How does a small helical protein hold on to a surface that mixes greasy side chains with charges and exposed backbone? Nonpolar groups gain from being covered, while polar groups give up water and need new partners in return. The target here is a DUF5666 domain-containing protein from Bacteroidota, possibly just one domain of it. All structures and effects on binding below are a model's predictions, not measurements.

The target sequence is: MSSPVSNRLQYDGHEKRIFQINASMSVRGNNTGSFFAFFIVKNGNSASSLDETATLMRINTTADITPVSITGTVSLNPGDFIEIWGQRVSGSGTTNLSIFSLNMSIN

The starting minibinder, with 82 residues, is: NSESPAAIAARAARLRFLRRVHKALRRQLKARAGEESPRMREARRRYREFERKLRSVGLPISAAELRELTEAVEAILELLFQ

Computed backbone of the complex, before any changes:
């Protein structure tokens, strides 16, 4: 199980809708040289992730702040929520990321 | 080697993650299709090998199979992000 990147956006409308999602954030890792995937997950279920949104990057140092941009389309029912998850590609154990800004918009 | 239900579920979740990574790698390599360097040619070769390995596995998946796939992905990423 990967840890979600902290932030959740919930759809509180009255009917199912299709949204364009744009997310950007700045991250810093606790470790050097790690590769990460960032992606959008619906309702906390990694099996319902939006595959088209996965973005790969290297987090080289704890000194660098790395920008991450994610875009995609999702269908949401009333009460659904989305989150951005980050997961280390290689290795094992817990991976820590610091998030310095996070902006999500749904159209 | 692990027989616990939790370990089996974790390996399944890891495989799902690696399939997501495969799609992301394909997109990156497509976007960089015009790059004609030895590094990019090697990354494409390794990607094709990773894709073949990924197609050959299913559930249940062994820890050894997951390690091989993860190592293949890491090798590709080292070439892409130098």
């Amino acid at each position: 199980m990967s840890s979600p990147v902290s932030n959740r956006l919930q759809y509180d409308g009255h009917e199912k809708r299709i949204f364009q999602i744009n997310a950007s954030m700045s991250v810093r890792g606790n470790n050097t040289g790690s590769f990460f995937a960032f992606f959008i997950v619906k309702n906390g279920n990694s099996a319902s992730s939006l595959d088209e949104t996965a973005t790969l990057m290297r987090i080289n140092t704890t000194a660098d702040i790395t920008p991450v941009s994610i875009t995609g389309t999702v269908s949401l029912n009333p009460g659904d929520f989305i989150e951005i998850w980050g997961q280390r590609v290689s290795g094992s154990g817990t991976t820590n990321l610091s998030i310095f800004s996070l902006n999500m918009s749904i159209n | 080697n692990s027989e616990s239900p939790a370990a089996i579920a974790a390996r399944a979740a890891r495989l799902r993650f690696l399939r997501r990574v495969h799609k992301a790698l394909r997109r990156q390599l497509k976007a960089r299709a015009g790059e004609e360097s030895p590094r990019m040619r090697e990354a494409r070769r390794r990607y094709r090998e990773f894709e073949r390995k990924l197609r050959s596995v299913g559930l249940p998946i062994s820890a050894a199979e997951l390690r091989e796939l993860t190592e293949a992905v890491e090798a590709i990423l080292e070439l892409l992000f130098q």

It meets the target through helices 1 and 3 and serves as the current lead until a trial improves on it. Substitutions are always in the binder.

What does Arg16Lys/Ala24Met do on helix 1? The pair is computed to be unfavorable. Lys16 rests on target Ala47, and Met24 adds target Ala37 to alanine's partners, Ala54 and Leu56. However, binder residues 17, 20 and 21 each lose a contact, suggesting that the longer methionine displaces its neighbors.

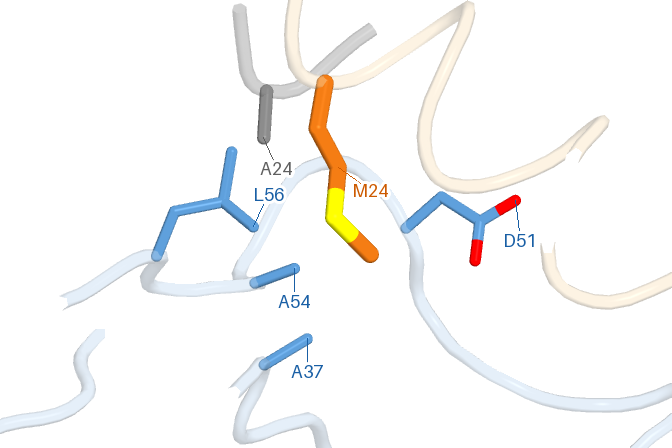
Ala24Met beside target Ala37, Ala54 and Leu56, with the old side chain gray, the new one orange and target residues blue. These views use one predicted model apiece and draw its polar contacts as dashes; a bond that most other predictions lack is treated as absent in the text.

How does Leu25Ile/Glu74Asp/Phe81Thr fare? It is computed to be strongly unfavorable, and no reliable complex emerges. The original residues touch target Leu56, hydrogen-bond to Ser90, and lie against Phe35, Met57 and Arg58, respectively. Losing the ring is a plausible cause, but the three effects cannot be separated.

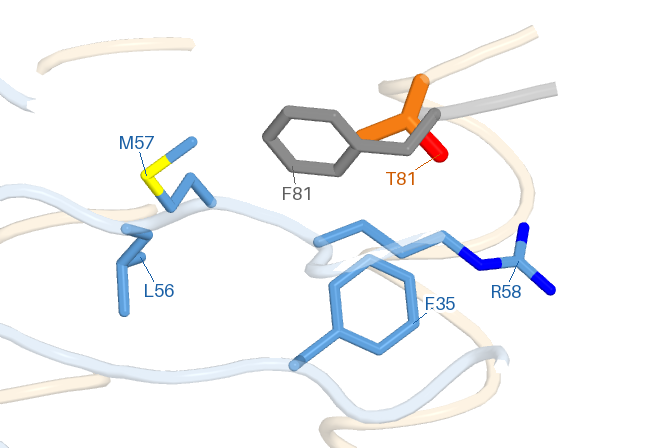
Phe81Thr with target Phe35, Leu56, Met57 and Arg58.

What about Gln28Met/Val73Ala? This is computed to be favorable and becomes the current lead. Met28 settles against target Leu56, which glutamine only grazed, while Ala73 largely withdraws from target Val89. A nonpolar partner for leucine may outweigh that loss, though neither substitution is tested alone.

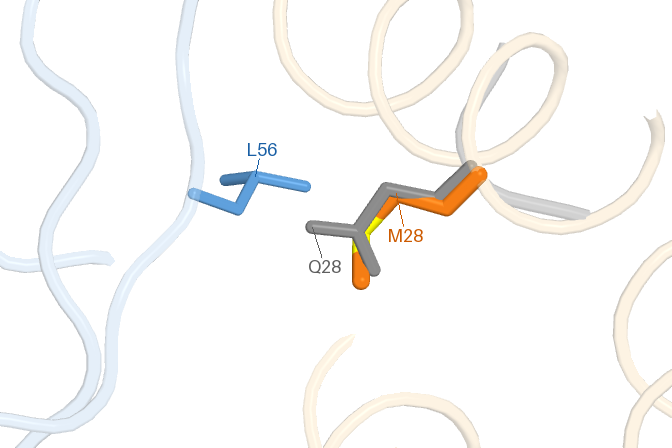
Gln28Met beside target Leu56.

What happens when Phe17Gln/Phe81Tyr changes two aromatic residues? The result is computed to be about neutral, so the lead stays. Gln17 trades broad packing, including on target Ala37 and Phe39, for hydrogen bonds to the backbone of Gln87 and Arg88. Tyr81 keeps the ring's partners and bonds to the target's Leu56 backbone instead of Arg58. Gains and losses may cancel.

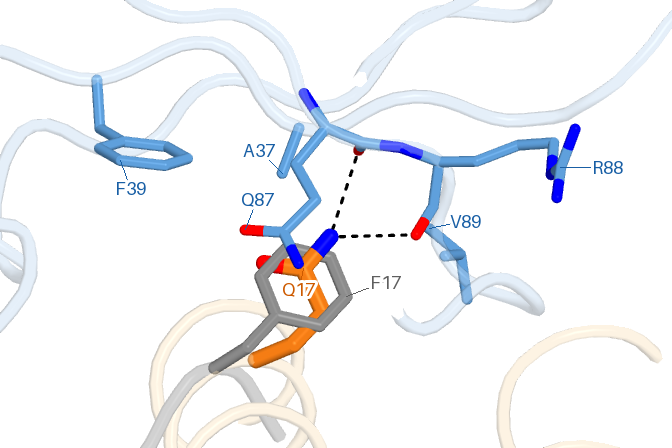
Phe17Gln with target Ala37, Phe39 and Gln87 to Val89.

Where does Arg16Glu/Phe17Ser/Arg20His take the design? The combination is computed to be very unfavorable. Glu16 still touches target Ala47, but Ser17 reaches only Gln87. His20 retains target Phe39 and Ser49 while losing arginine's salt bridge to Asp51 and its bond to the Ser46 backbone. Histidine, shorter and mostly uncharged, probably cannot sustain that network.

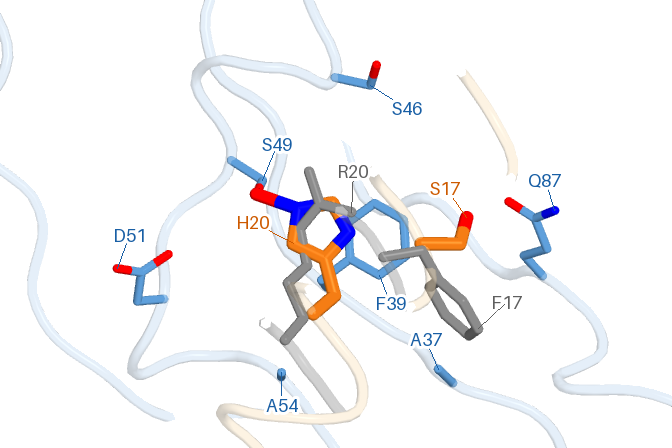
Arg20His/Phe17Ser with target Phe39, Ser46, Ser49, Asp51 and Gln87.

What follows from replacing three arginines in Arg14Met/Arg16Lys/Arg27Lys? The change is computed to be unfavorable. Met14 loses the hydrogen bonds to the target backbone at Arg88 and Val89, and Lys16 stays on Ala47. Lys27 bonds to the backbone of target Glu52 but no longer Ala54. Arginine's branched tip can serve several carbonyls at once, which may matter here.

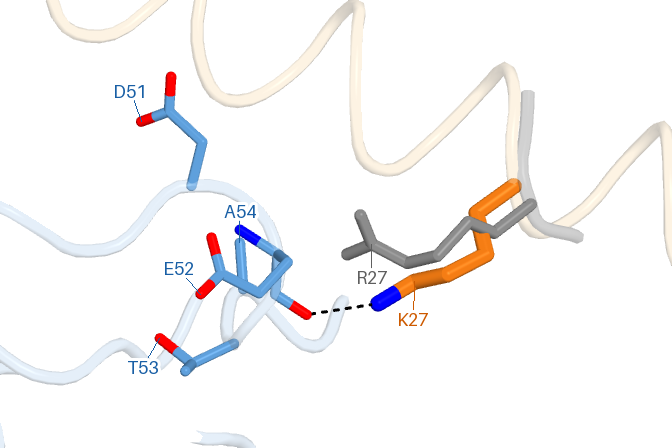
Arg27Lys near target Glu52 and Ala54.

How does helix 3 respond to Glu78Lys/Phe81Tyr? The pair is computed to be unfavorable. Tyr81 behaves as it did in the neutral trial, so suspicion falls on Lys78. It still touches target Phe35, but puts a positive charge where glutamate formed a salt bridge with target Arg58.

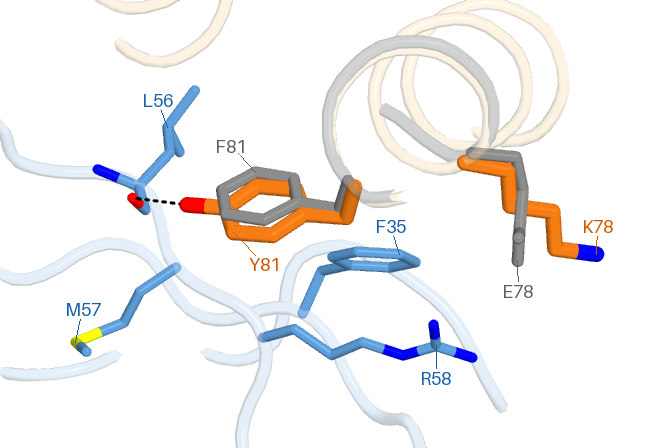
Phe81Tyr/Glu78Lys with target Phe35, Leu56, Met57 and Arg58.

What if Arg14Ile/Arg27Ile/Glu78Ala makes three charged positions nonpolar? This is computed to be highly unfavorable, leaving the binder's placement uncertain. None of the new side chains could make the arginines' bonds to the target backbone or the bridge to target Arg58, which is a likely explanation.

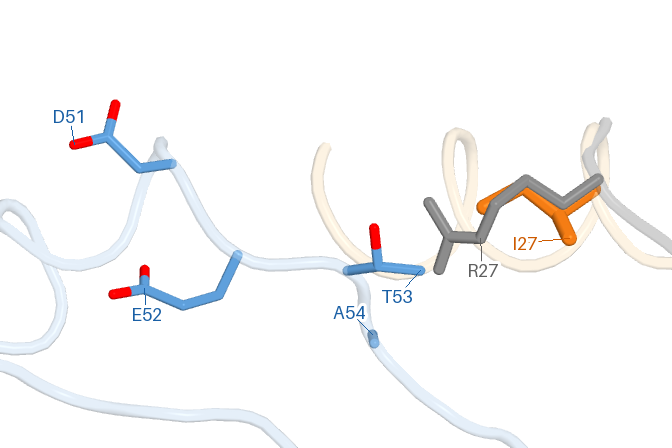
Arg27Ile near target Asp51 to Ala54.

What comes of Arg20Tyr/Val21Ser/Ala24Met in the middle of helix 1? The trio is computed to be strongly unfavorable, with no dependable arrangement to inspect. Tyrosine lacks the charge that paired with target Asp51, serine is a polar replacement beside target Leu56, and methionine may crowd the interface.

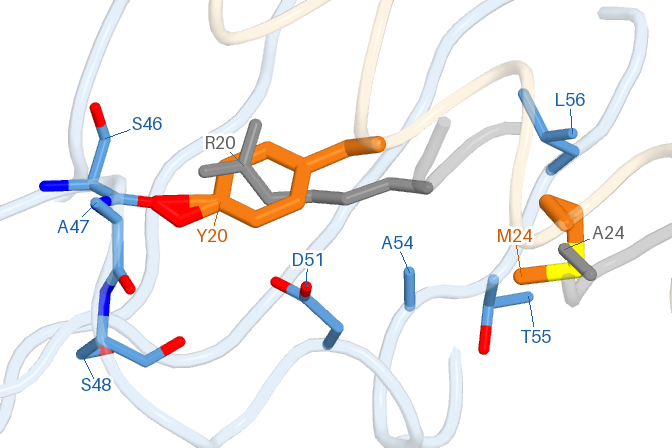
Arg20Tyr/Ala24Met with target Ser46, Asp51, Ala54 and Leu56.

What is the effect of shifting bulk with Leu25Ala/Leu77Trp? It is computed to be very unfavorable, and the model cannot dock the binder convincingly. Both leucines touch target Leu56 in the lead, and Leu77 also meets Phe35 and Val89. Alanine may leave a gap, while tryptophan may not fit.

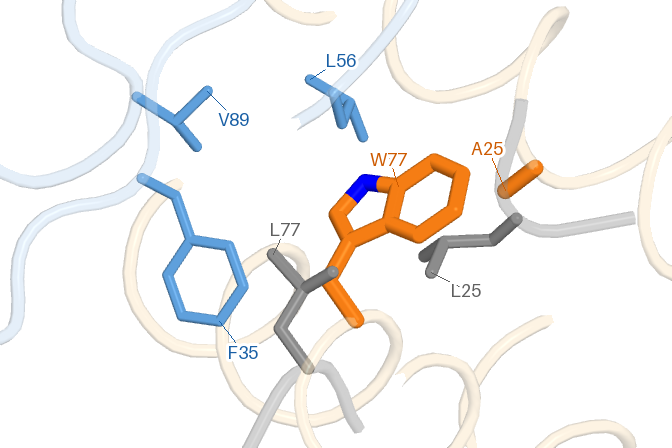
Leu77Trp/Leu25Ala with target Phe35, Leu56 and Val89.

And Phe17Trp/Leu25Phe/Leu77Met, which keeps all three positions hydrophobic? This too is computed to be strongly unfavorable, without a trustworthy complex. Larger rings at 17 and 25 could obstruct packing on target Val89 and Leu56, but no contacts are available to assign the blame.

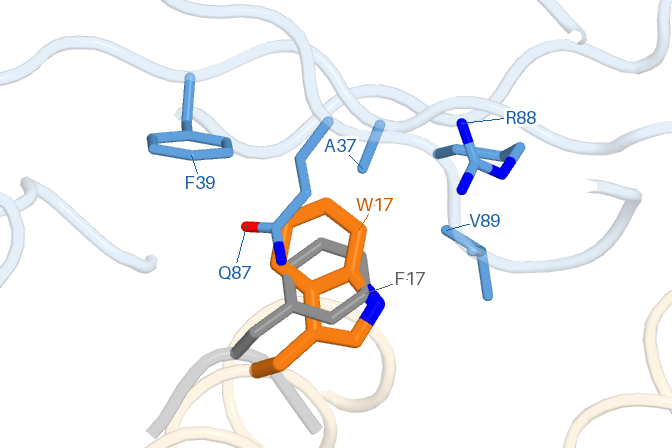
Phe17Trp with target Ala37, Phe39 and Gln87 to Val89.

How do two acids, Arg14Glu/Leu77Asp, compare with the lead? They are computed to be far less favorable, and no clear binding mode appears. Glutamate cannot donate Arg14's hydrogen bonds to the target backbone, and aspartate would bring a charge among target Phe35, Leu56 and Val89. Either could be costly.

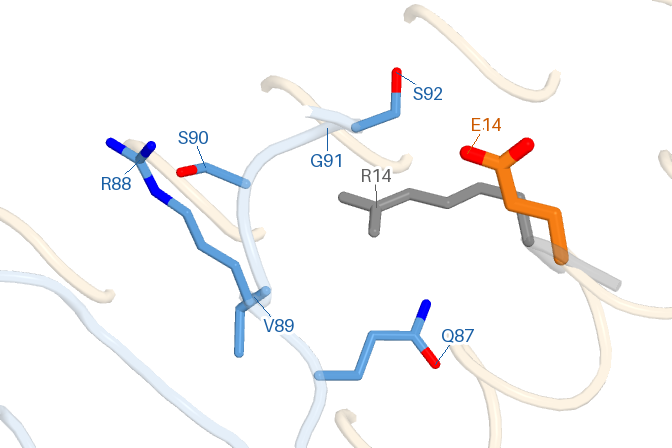
Arg14Glu near target Arg88, Val89 and Ser90.

What does Ala13Glu/Phe17Leu/Lys23Ala bring? The set is computed to be favorable, and all three join the current lead. Glu13 hydrogen-bonds to target Ser46, where alanine had no steady contact. Leu17 keeps target Gln87 and Val89, while binder Arg20 gains a bond to Gln87 and Val21 reaches Val89. Ala23 gives up a salt bridge to target Asp51, perhaps affordable because Arg20 supplies another.

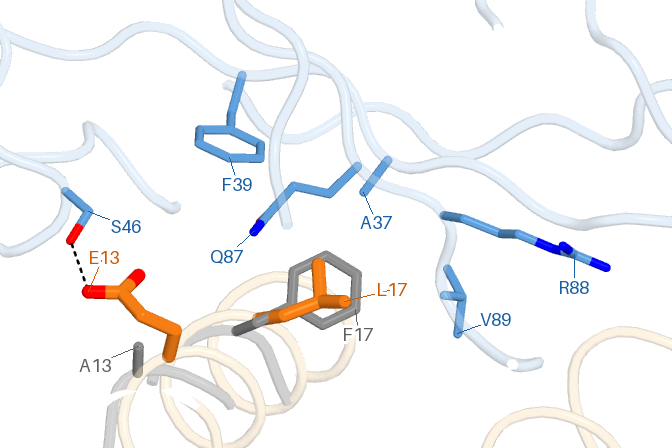
Phe17Leu/Ala13Glu with target Phe39, Ser46, Gln87 and Val89.

How does Ala23Ile/Ala24Leu/Glu78Lys affect this lead? It is computed to be severely unfavorable. Ile23 and Leu24 keep the alanines' partners, yet binder Val21, Leu25 and Met28 all lose target Leu56, as though added bulk props the helix away. Lys78 also forfeits the bridge to target Arg58.

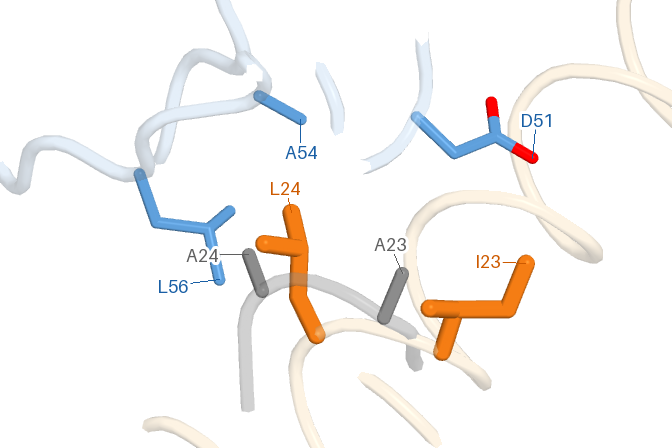
Ala24Leu/Ala23Ile with target Asp51, Ala54 and Leu56.

What about Leu17Met/Arg27Asn/Glu78Asp? The outcome is computed to be unfavorable. Met17 keeps leucine's partners, but Asn27 loses the backbone bond to target Ala54, and Asp78 only brushes target Phe35 and Arg58. Since aspartate preserves the charge, reach appears to matter too.

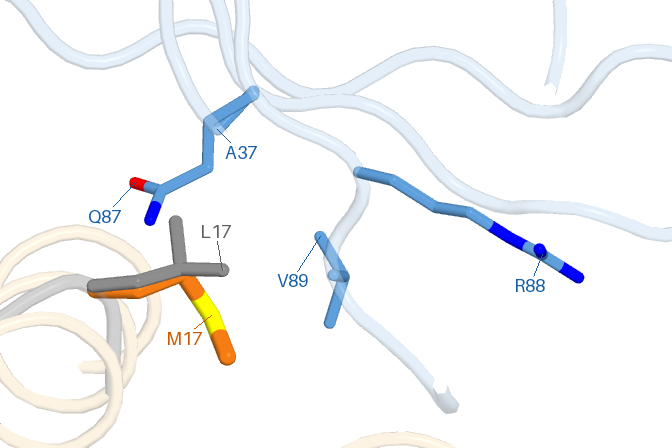
Leu17Met with target Gln87, Arg88 and Val89.

What happens with Arg27Tyr/Glu78Gln? This pair is also computed to be unfavorable. Tyr27 leans on target Glu52 without either of arginine's backbone bonds. Gln78 has glutamate's length and still touches target Phe35, but cannot form a salt bridge with Arg58, suggesting that length alone is insufficient.

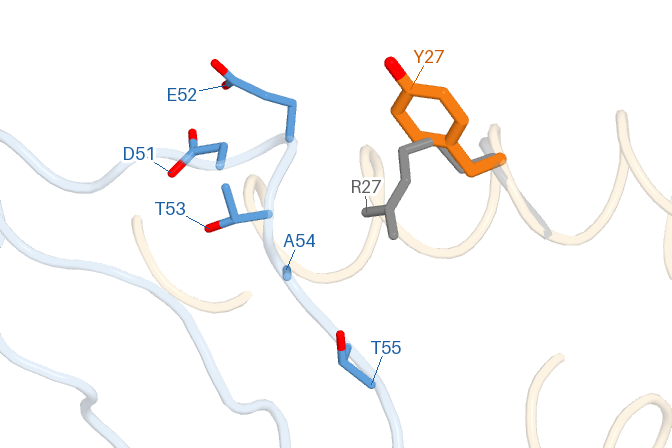
Arg27Tyr near target Glu52 and Ala54.

Where does Ser2Pro/Leu77Met leave the design? It is computed to be favorable and becomes the current lead. Met77 reaches target Val89, which leucine had lost, as well as Phe35 and Leu56. Its flexible chain may suit this space, so the earlier setback involving Met77 could stem from the accompanying rings. Pro2 makes no steady target contact, though an indirect contribution remains possible.

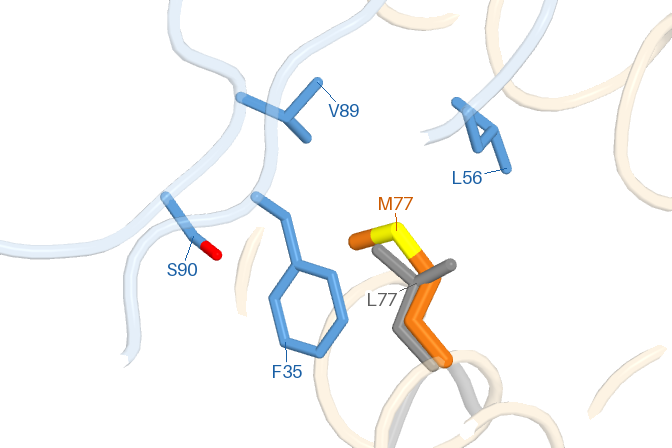
Leu77Met with target Phe35, Leu56 and Val89.

How does Val21Thr/Phe81Ala fare? The pair is computed to be strongly unfavorable. Thr21 keeps target Leu56 but loses Val89. Ala81 touches only target Phe35, whereas the ring also covered Leu56, Met57 and Arg58. Both changes remove nonpolar surface, probably leaving this patch poorly covered.

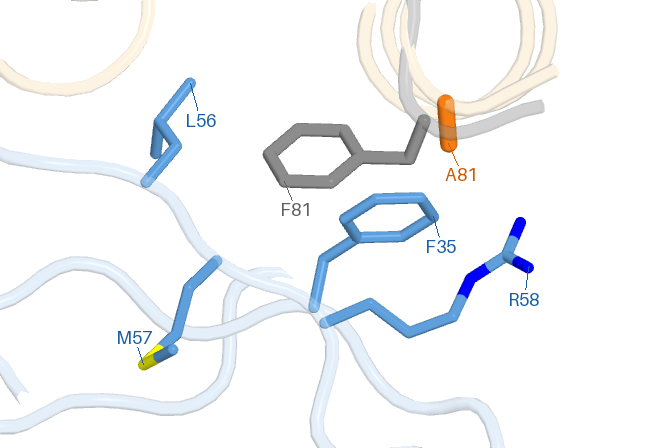
Phe81Ala with target Phe35, Leu56, Met57 and Arg58.

What does Arg14His/Met28Glu/Met77Leu do? It is computed to be markedly unfavorable. His14 keeps the backbone bond to target Val89 and touches Ser90 and Gly91, but loses Arg88. Glu28 gives up methionine's faint contact with target Leu56. Leu77 retains methionine's partners, yet binder Phe81 slips off target Phe35 and Met57, so the damage may be spread across both helices.

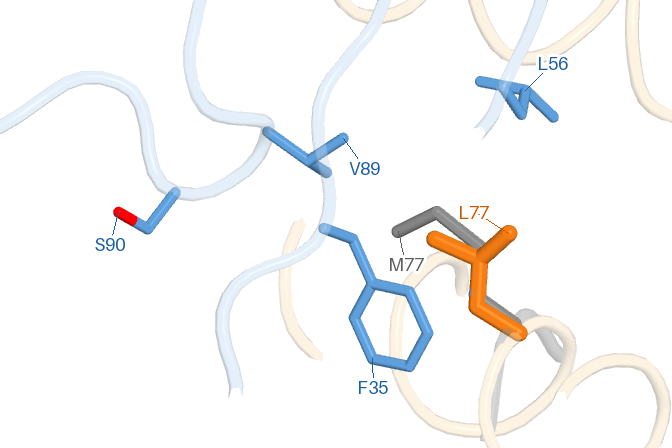
Met77Leu with target Phe35, Leu56 and Val89.

The best design overall carries Ser2Pro/Ala13Glu/Phe17Leu/Lys23Ala/Gln28Met/Val73Ala/Leu77Met. It is computed to be far more favorable than the start, with a confidently predicted interface.

Its sequence is: NPESPAAIAARAERLRLLRRVHAALRRMLKARAGEESPRMREARRRYREFERKLRSVGLPISAAELRELTEAAEAIMELLFQ

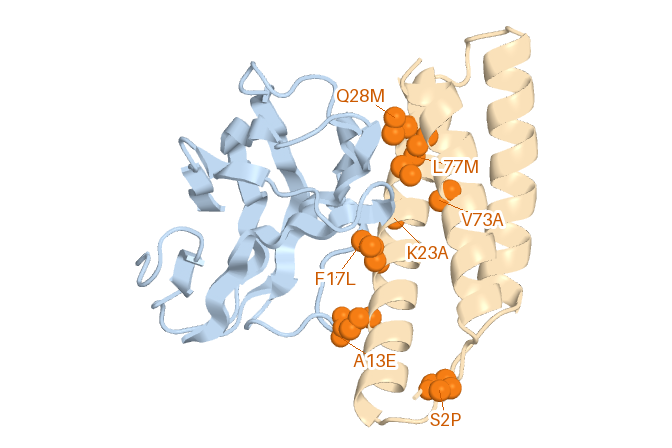
The final complex, with the target pale blue, the binder pale orange and side chains that differ from the start as orange spheres.

What, then, does this target want? The predictions favor a close nonpolar fit over its Phe35, Leu56 and Val89, supplied by binder Leu17, Val21, Leu25, Met77 and an aromatic ring at 81, with a small alanine at 24. Around that patch they favor long, charged side chains: Arg14 and Arg27 for the target's backbone, Arg20 for its Asp51 and nearby serines, and Glu78 for its Arg58. Glu13 adds a hydrogen bond to target Ser46.

They disfavor bulk at binder position 24, a small residue at 81, a charge at 77, and replacing those three arginines or Glu78. Because every trial changes several residues together, these preferences are firmest where different trials agree.